Scientist: This site on a lipocalin family protein from a Kofleriaceae bacterium mixes greasy side chains, open backbone edges and acidic groups. How does a small binder satisfy all three? Here are the sequences.
Target: MSRLVRFAVAAALTPLALTAAACGDDPSPLLGVWQVTAHTANPAGCDAEGPAVAEPPFIKFIEGEFFGQEFVERVDCTSATMCDEGGNLFGELYTEDIPNGLRSSIYASSGDSTACVLSGSRADATIVNGVLRIEKRSYASGTLAGVTCEPETAEAMLATLPCVELEVTTGTKVD
Starting 73-residue minibinder: MRKYRLEIPYPGEVYTFEFELSDDVEPKERRPGAIQILSPLNAGFGIYIYRSDDSLYIDVYFPDGSRLTLKIK

Predicted complex (target, then binder):
């Protein structure tokens, strides 16, 4: 029966776990509630921001996990304290690190190799000088033939798909 | 347990399906790791959520028999 001494050795290794937490587990600066200060949409393309459009007055970023996938999720709020915290799986789920923020990417395919529609969206949420900016670009092909009709094809081709809509949201942190 | 929502664009309108998952929900047998979500109004949608490699996928079968596949990276 020599296990009691081994617990003391395991406790001595606990400081290393604290060091690891400081290296990789910091919460995203996106988390929390933001007051929306502007929202525009250009449904005619991505060459310029569009006119102002309606937006919830607040948005919140929360941590989530679904089916083993961790993400930061955007939810809409009617006030700083009243938010729709049901996870929207077609919504903005941020999983990829980018400079000063996170990226949400969704790729889609519809049809088959003889008549395939490929699409995708990419939302970059960044914080610069305390200002949140979300740039969301939507991409869609026409009907394609002779392609493998899978989301991975849309992912591989995204830069060559027409960019059909640009939405821009800005905000300031509430807490 | 957490509530989830799908807002599915379909020509003419957006369909919203809400559901809750508990810790002991098991995937349906259509394929390993898949969760089948049925329309609460039995509107003829087929919705399957699964992982492949490091990505989350959603297959949506529409009432007209067409299919949309989404990959969430």
């Amino acid at each position: 029966m020599s296990r009691l001494v081994r617990f003391a050795v395991a406790a001595a290794l606990t400081p290393l776990a604290l060091t690891a937490a400081a290296c990789g587990d910091d919460p995203s600066p996106l988390l929390g509630v933001w007051q929306v200060t502007a929202h525009t949409a250009n449904p005619a393309g991505c060459d310029a921001e569009g006119p102002a459009v309606a937006e919830p007055p607040f948005i919140k970023f929360i941590e989530g996990e679904f089916f083993g996938q961790e993400f930061v999720e955007r939810v809409d709020c009617t006030s700083a304290t009243m938010c729709d915290e049901g996870g929207n799986l077609f919504g903005e789920l941020y999983t990829e690190d980018i400079p000063n923020g996170l990226r949400s990417s969704i790729y889609a395919s519809s049809g088959d190799s003889t008549a395939c529609v490929l699409s995708g969206s990419r939302a970059d949420a960044t914080i610069v000088n305390g200002v949140l900016r979300i740039e969301k670009r939507s991409y869609a092909s026409g009907t394609l033939a002779g392609v493998t009709c899978e989301p991975e094809t849309a992912e591989a081709m995204l830069a060559t798909l027409p960019c059909v809509e640009l939405e821009v949201t800005t905000g300031t942190k509430v807490d | 347990m957490r509530k989830y929502r799908l807002e599915i664009p379909y020509p003419g309108e957006v369909y919203t399906f809400e559901f809750e998952l508990s810790d002991d929900v098991e995937p349906k047998e259509r394929r390993p790791g898949a969760i089948q979500i049925l329309s609460p109004l039995n509107a003829g949608f087929g919705i399957y959520i699964y992982r492949s490699d490091d990505s989350l996928y959603i297959d949506v079968y529409f009432p007209d028999g067409s299919r949309l596949t989404l990959k969430i990276k």

Colleague: Its first and last strands hydrogen-bond to the target's backbone, while side chains between them gather around target Phe66, Phe67, Leu89 and Phe90. All structures and outcomes here are computed predictions, not measurements. Each mutant is compared with the baseline, the best binder so far.

Scientist: Binder Leu6, in the first strand, rests against target Leu89. Is Leu6→Lys expected to keep, gain or lose binding?

Colleague: Likely to lose it. Lysine reaches target Phe90 and hydrogen-bonds to its backbone, but leaves Leu89, and binder Arg5 loses its backbone bonds to target Gly87 and Leu89. A charge here probably unsettles the strand pairing.

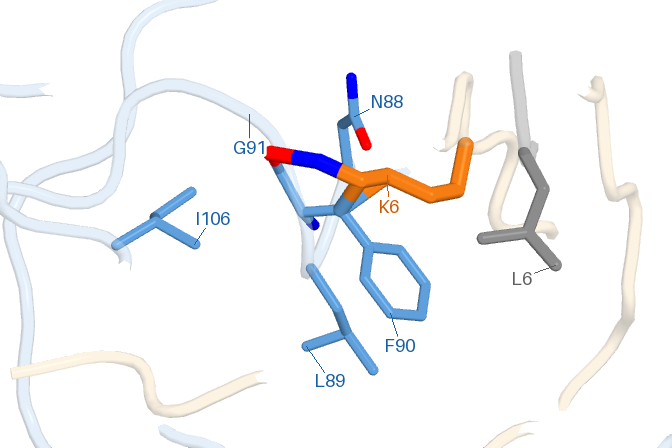
Leu6→Lys near target Leu89 and Phe90, with the old side chain gray, the new one orange and target residues blue. In every panel, a dashed line is a polar contact in that particular model; the description keeps to bonds found in a majority of the models.

Scientist: Binder Leu70, in the last strand, touches target Phe90, Ile106 and Ala108. Does Leu70→Glu bind more tightly?

Colleague: No, less tightly, by prediction. Glutamate loses Ala108 and the binder shifts. Burying a carboxylate among nonpolar groups is probably costly.

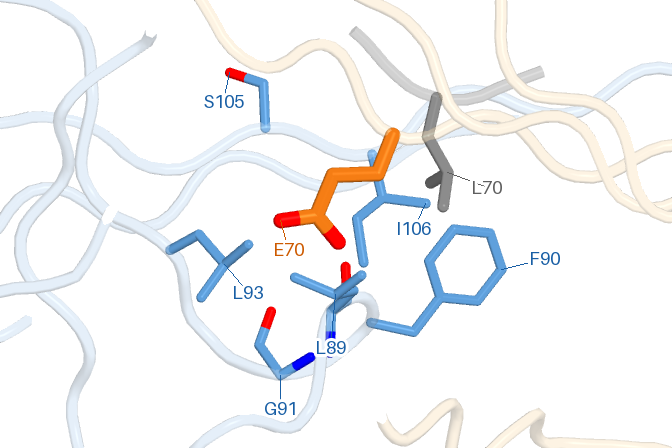
Leu70→Glu near target Phe90 and Ile106, with the old binder overlaid on the new pose.

Scientist: Classify Leu70→Val, at that same spot, as affinity-enhancing, affinity-reducing or neutral.

Colleague: Predicted affinity-enhancing, so it becomes the baseline. Valine keeps only target Phe90, so contacts don't explain the gain. Its compact, beta-branched shape may suit the strand better.

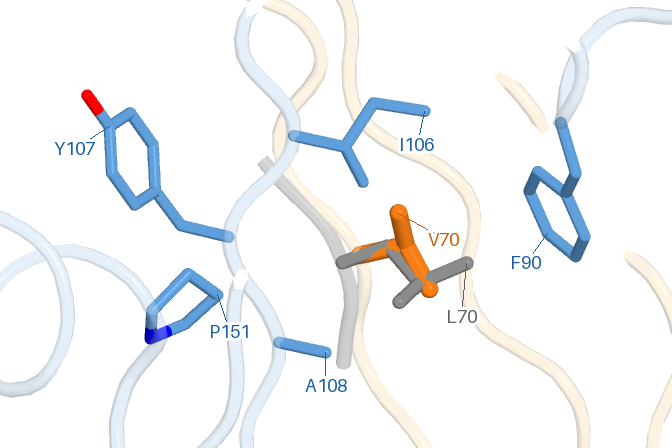
Leu70→Val near target Phe90, Ile106 and Ala108, with the old binder overlaid on the new pose.

Scientist: Further along, binder Ile72 only grazes target Leu89, Leu93, Ser105 and Ile106. What's the likely effect of Ile72→Phe?

Colleague: Likely a loss in binding. The ring meets Leu89 and Leu93, but binder Phe19 loses target Phe66, and binder Arg51 loses target Phe67 and Gln69. Rigid bulk here may pry other contacts apart.

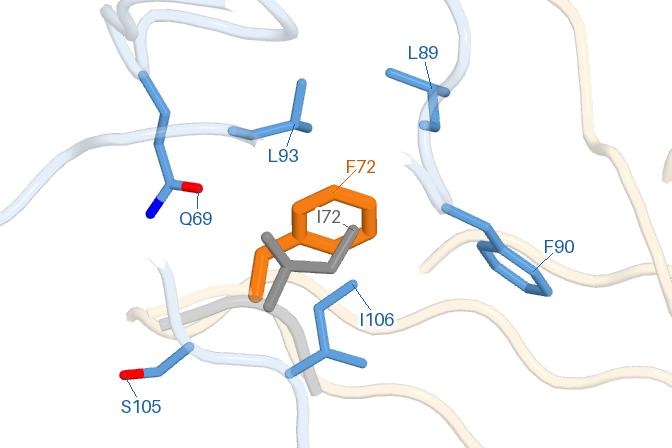
Ile72→Phe near target Leu89, Leu93 and Ile106.

Scientist: I only have budget for mutants that improve binding. Binder Leu6 now touches target Leu89 and Phe90. Does Leu6→Met qualify?

Colleague: It doesn't; predicted binding is flat, so leucine stays. Methionine keeps both contacts, suggesting that another nonpolar chain of similar size serves equally well.

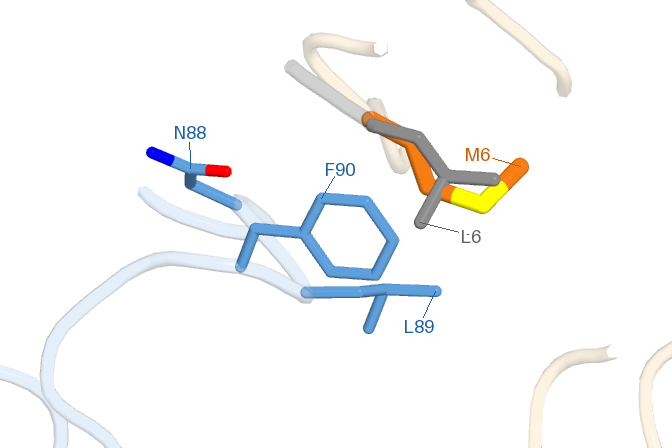
Leu6→Met near target Leu89 and Phe90.

Scientist: Take Arg2→Tyr, Glu18→Leu and Ile72→Lys together. Binder Arg2, in a loop, forms a salt bridge with target Glu73, Glu18 in the second strand has no lasting partner, and Ile72 makes its glancing contacts. Keep, gain or lose?

Colleague: Likely to keep binding, and the baseline stands. Neither Tyr2 nor Leu18 engages the target steadily. Lys72 lies along target Leu93 and Ile106 and hydrogen-bonds to the backbone of Leu93 and Ser105. That might offset the lost salt bridge, but the effects can't be separated.

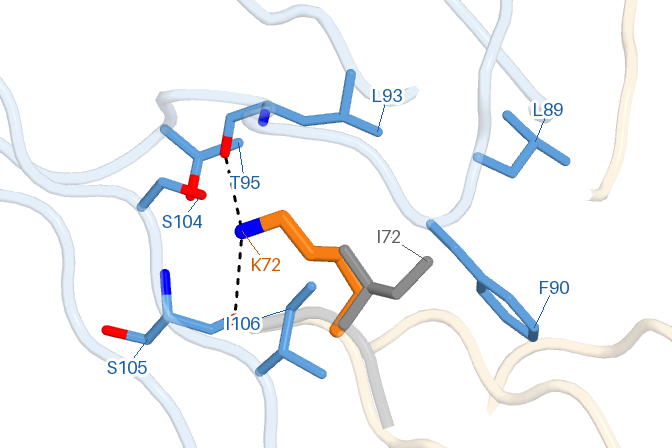
Ile72→Lys near target Leu93, Ser105 and Ile106.

Scientist: Binder Tyr4, in the first strand, touches target Phe66 and Gly87 and hydrogen-bonds to the backbone of Glu65. Does Tyr4→Trp bind more tightly?

Colleague: Yes, more tightly in the model, and it is carried forward. Tryptophan gives up that bond but adds target Phe71 and Leu89, while binder Arg2 and Lys3 gain bonds to the target backbone from Glu85 to Gly87. The broader ring probably fills this hydrophobic patch better.

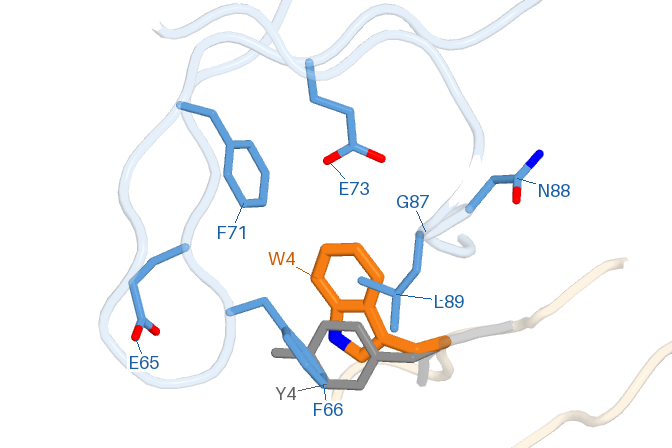
Tyr4→Trp near target Phe66, Phe71, Gly87 and Leu89.

Scientist: Binder Val70 touches just target Phe90. How would you classify Val70→Trp?

Colleague: Affinity-reducing, as computed. Tryptophan adds target Ile106 and Ala108, the partners leucine had. Reaching them evidently guarantees nothing, and a big ring may crowd the paired strands.

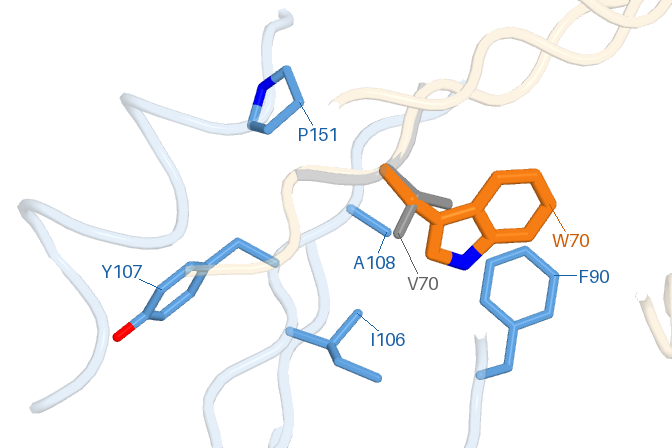
Val70→Trp near target Phe90, Ile106 and Ala108.

Scientist: Binder Leu56, in the sixth strand, sits against target Phe66 and Phe67. What's the likely effect of Leu56→Asp?

Colleague: Likely a large loss. Aspartate finds no stable partner, the binder moves, and its Phe19 loses target Phe66 and Leu89. Those two target rings appear to need a nonpolar surface here.

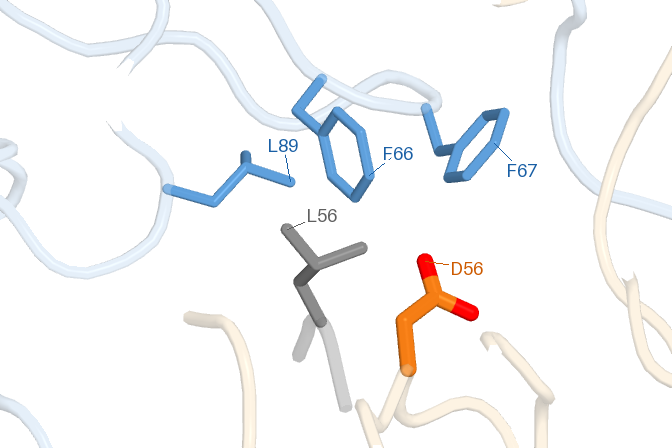
Leu56→Asp near target Phe66 and Phe67.

Scientist: Now Leu68→Lys, Lys71→Met and Lys73→Arg, along the binder's last strand and tip. Leu68 skims target Ala108 to Ser110. Both lysines touch target Tyr107 and form salt bridges with Glu155, and Lys71 also meets Pro151. Does the trio earn my budget?

Colleague: It qualifies; predicted binding goes up, and all three join the baseline. Lys68 still makes little contact. Met71 trades its salt bridge for a spread across target Tyr107, Pro151, Glu152 and Glu155, while Arg73 keeps its bridge and lies closer along Glu155. The backbone bonds at both positions survive. Better packing against the target's helix may help, but no single change can be credited.

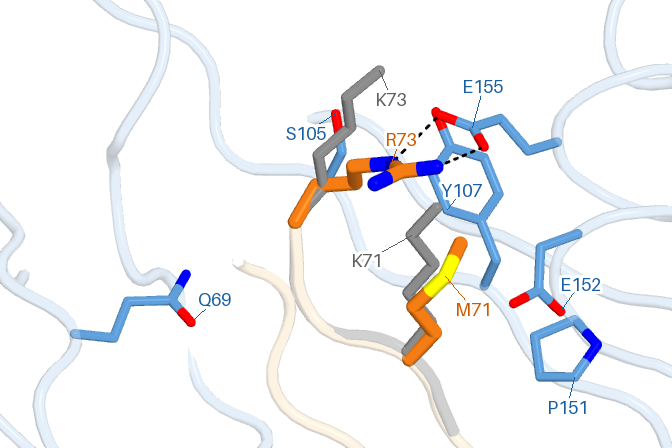
Lys71→Met and Lys73→Arg near target Tyr107, Pro151, Glu152 and Glu155.

Scientist: Binder Arg51, in the fifth strand, touches target Phe67 and Gln69 and hydrogen-bonds to the latter. Should Arg51→Trp keep, gain or lose binding?

Colleague: Likely to lose it. Tryptophan touches both residues but makes no hydrogen bond, so arginine's polar tip probably matters.

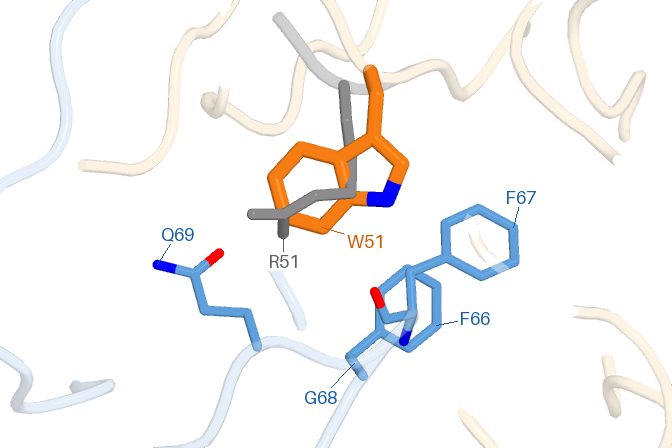
Arg51→Trp near target Phe67 and Gln69.

Scientist: Binder Glu7, in the first strand, just brushes target Asn88 and Phe90. Does Glu7→Ile bind more tightly?

Colleague: No, the prediction is less tightly. Isoleucine is equally peripheral, and binder Arg5 trades contact with target Asn88 for Gly86. The contacts offer no clear explanation.

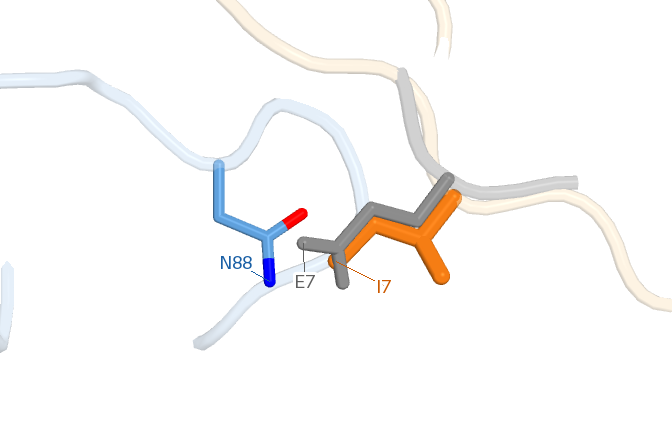
Glu7→Ile near target Asn88.

Scientist: Binder Arg5 forms a salt bridge with target Asp84, touches Asn88, and bonds to the backbone of Gly86, Gly87 and Leu89. Classify Arg5→Tyr.

Colleague: Predicted neutral, so arginine stays. Tyrosine loses the bridge and the Gly86 bond, but lies over Gly87 and Asn88 and preserves both backbone-to-backbone bonds. Those may matter more than the charge.

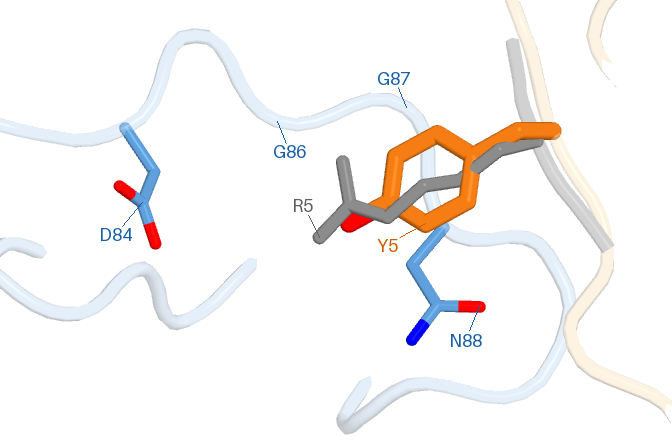
Arg5→Tyr near target Asp84, Gly87 and Asn88.

Scientist: Back to binder Val70, against target Phe90. What's the likely effect of Val70→Asp?

Colleague: Likely a large loss. Aspartate still touches Phe90, but the pose changes and binder Arg51 lets go of target Gln69. As with glutamate, burying a charge is the probable cost, and aspartate also suits strands poorly.

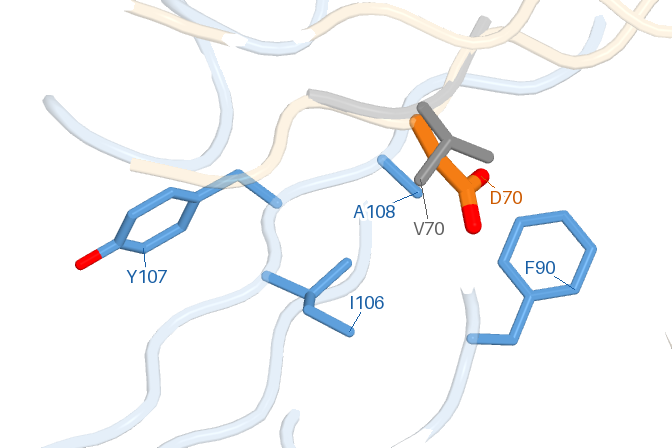
Val70→Asp near target Phe90 and Ile106.

Scientist: Binder Trp4 now spans target Glu65, Phe66, Phe71, Gly87 and Leu89. Does Trp4→Lys qualify as an improvement?

Colleague: It doesn't; predicted binding drops sharply. Lysine keeps Leu89, forms a salt bridge with target Glu73 and bonds to the Gly86 backbone, but abandons both phenylalanines. Those polar gains apparently can't replace aromatic packing.

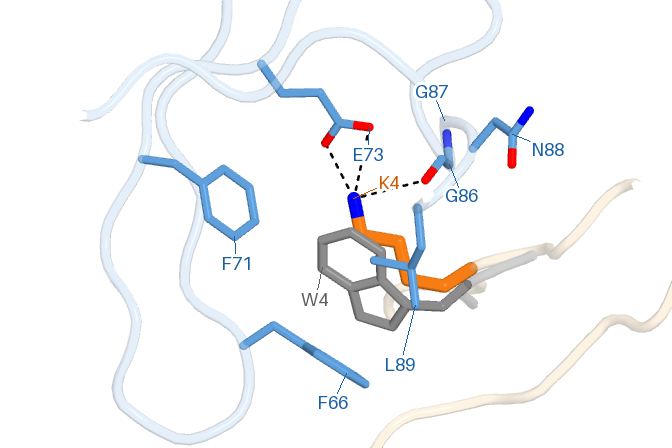
Trp4→Lys near target Phe66, Phe71, Glu73 and Leu89.

Scientist: Binder Phe19, in the second strand, touches target Phe66 and Leu89. Keep, gain or lose for Phe19→Pro?

Colleague: Likely to lose binding. Proline holds on to Phe66 alone. It also lacks a backbone NH, so it may disturb the binder's own sheet.

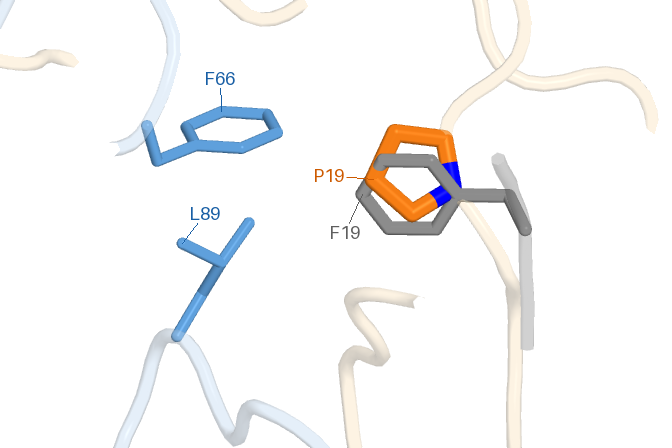
Phe19→Pro near target Phe66 and Leu89.

Scientist: Consider Trp4→Ala, Ile35→Leu and Asp54→Ala. Binder Trp4 covers its hydrophobic patch, Ile35 in the fourth strand touches target Phe67, and Asp54 in a loop grazes target Gln69. Does this mutant bind more tightly?

Colleague: No, less tightly, as modelled. Ala4 retains only target Phe66 and Leu89, Leu35 slips off Phe67, and Ala54 stays marginal. Binder Arg2 also loses its salt bridge. The missing ring is a plausible cause, though nothing here isolates it.

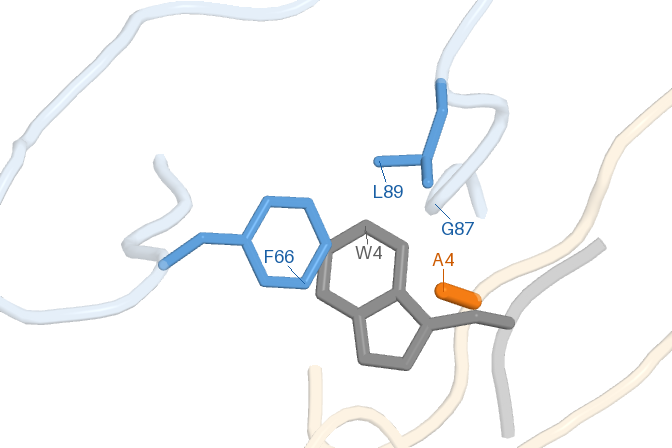
Trp4→Ala near target Phe66, Gly87 and Leu89, with the old binder overlaid on the new pose.

Scientist: Which design comes out best overall?

Colleague: The one carrying Tyr4→Trp, Leu68→Lys, Leu70→Val, Lys71→Met and Lys73→Arg. It is predicted to bind far better than the start, with a confidently modelled interface.
Its sequence: MRKWRLEIPYPGEVYTFEFELSDDVEPKERRPGAIQILSPLNAGFGIYIYRSDDSLYIDVYFPDGSRKTVMIR

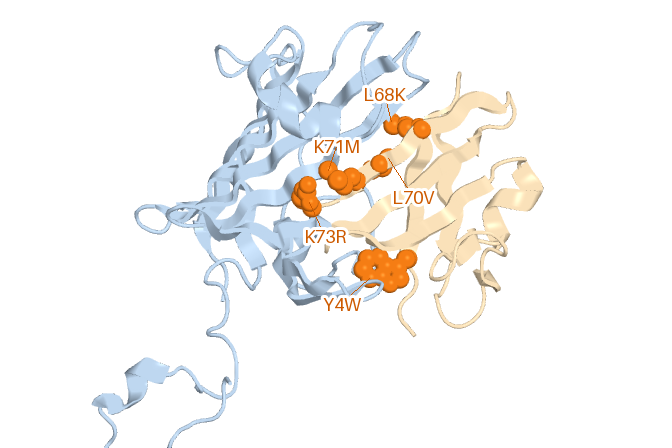
The final complex, with the target pale blue, the binder pale orange and side chains that differ from the start as orange spheres.

Scientist: So what does this target want from a binder?

Colleague: The predictions favor two backbone pairings, with target Gly87 to Leu89 and Ser105 to Gly111, around a nonpolar centre. On the binder, they favor a broad aromatic at position 4, leucine or methionine at 6, phenylalanine at 19, leucine at 56 and compact valine at 70. At the rim, they favor arginine at 51 for target Gln69, and Met71 and Arg73 against the target's helix, though those two are supported only as a set with Lys68.

They disfavor lysine at binder positions 4 and 6, acids at 56 and 70, big rings at 51, 70 and 72, isoleucine at 7 and proline at 19. Above all, they favor a fitting shape and uncharged packing in the centre over simply adding contacts.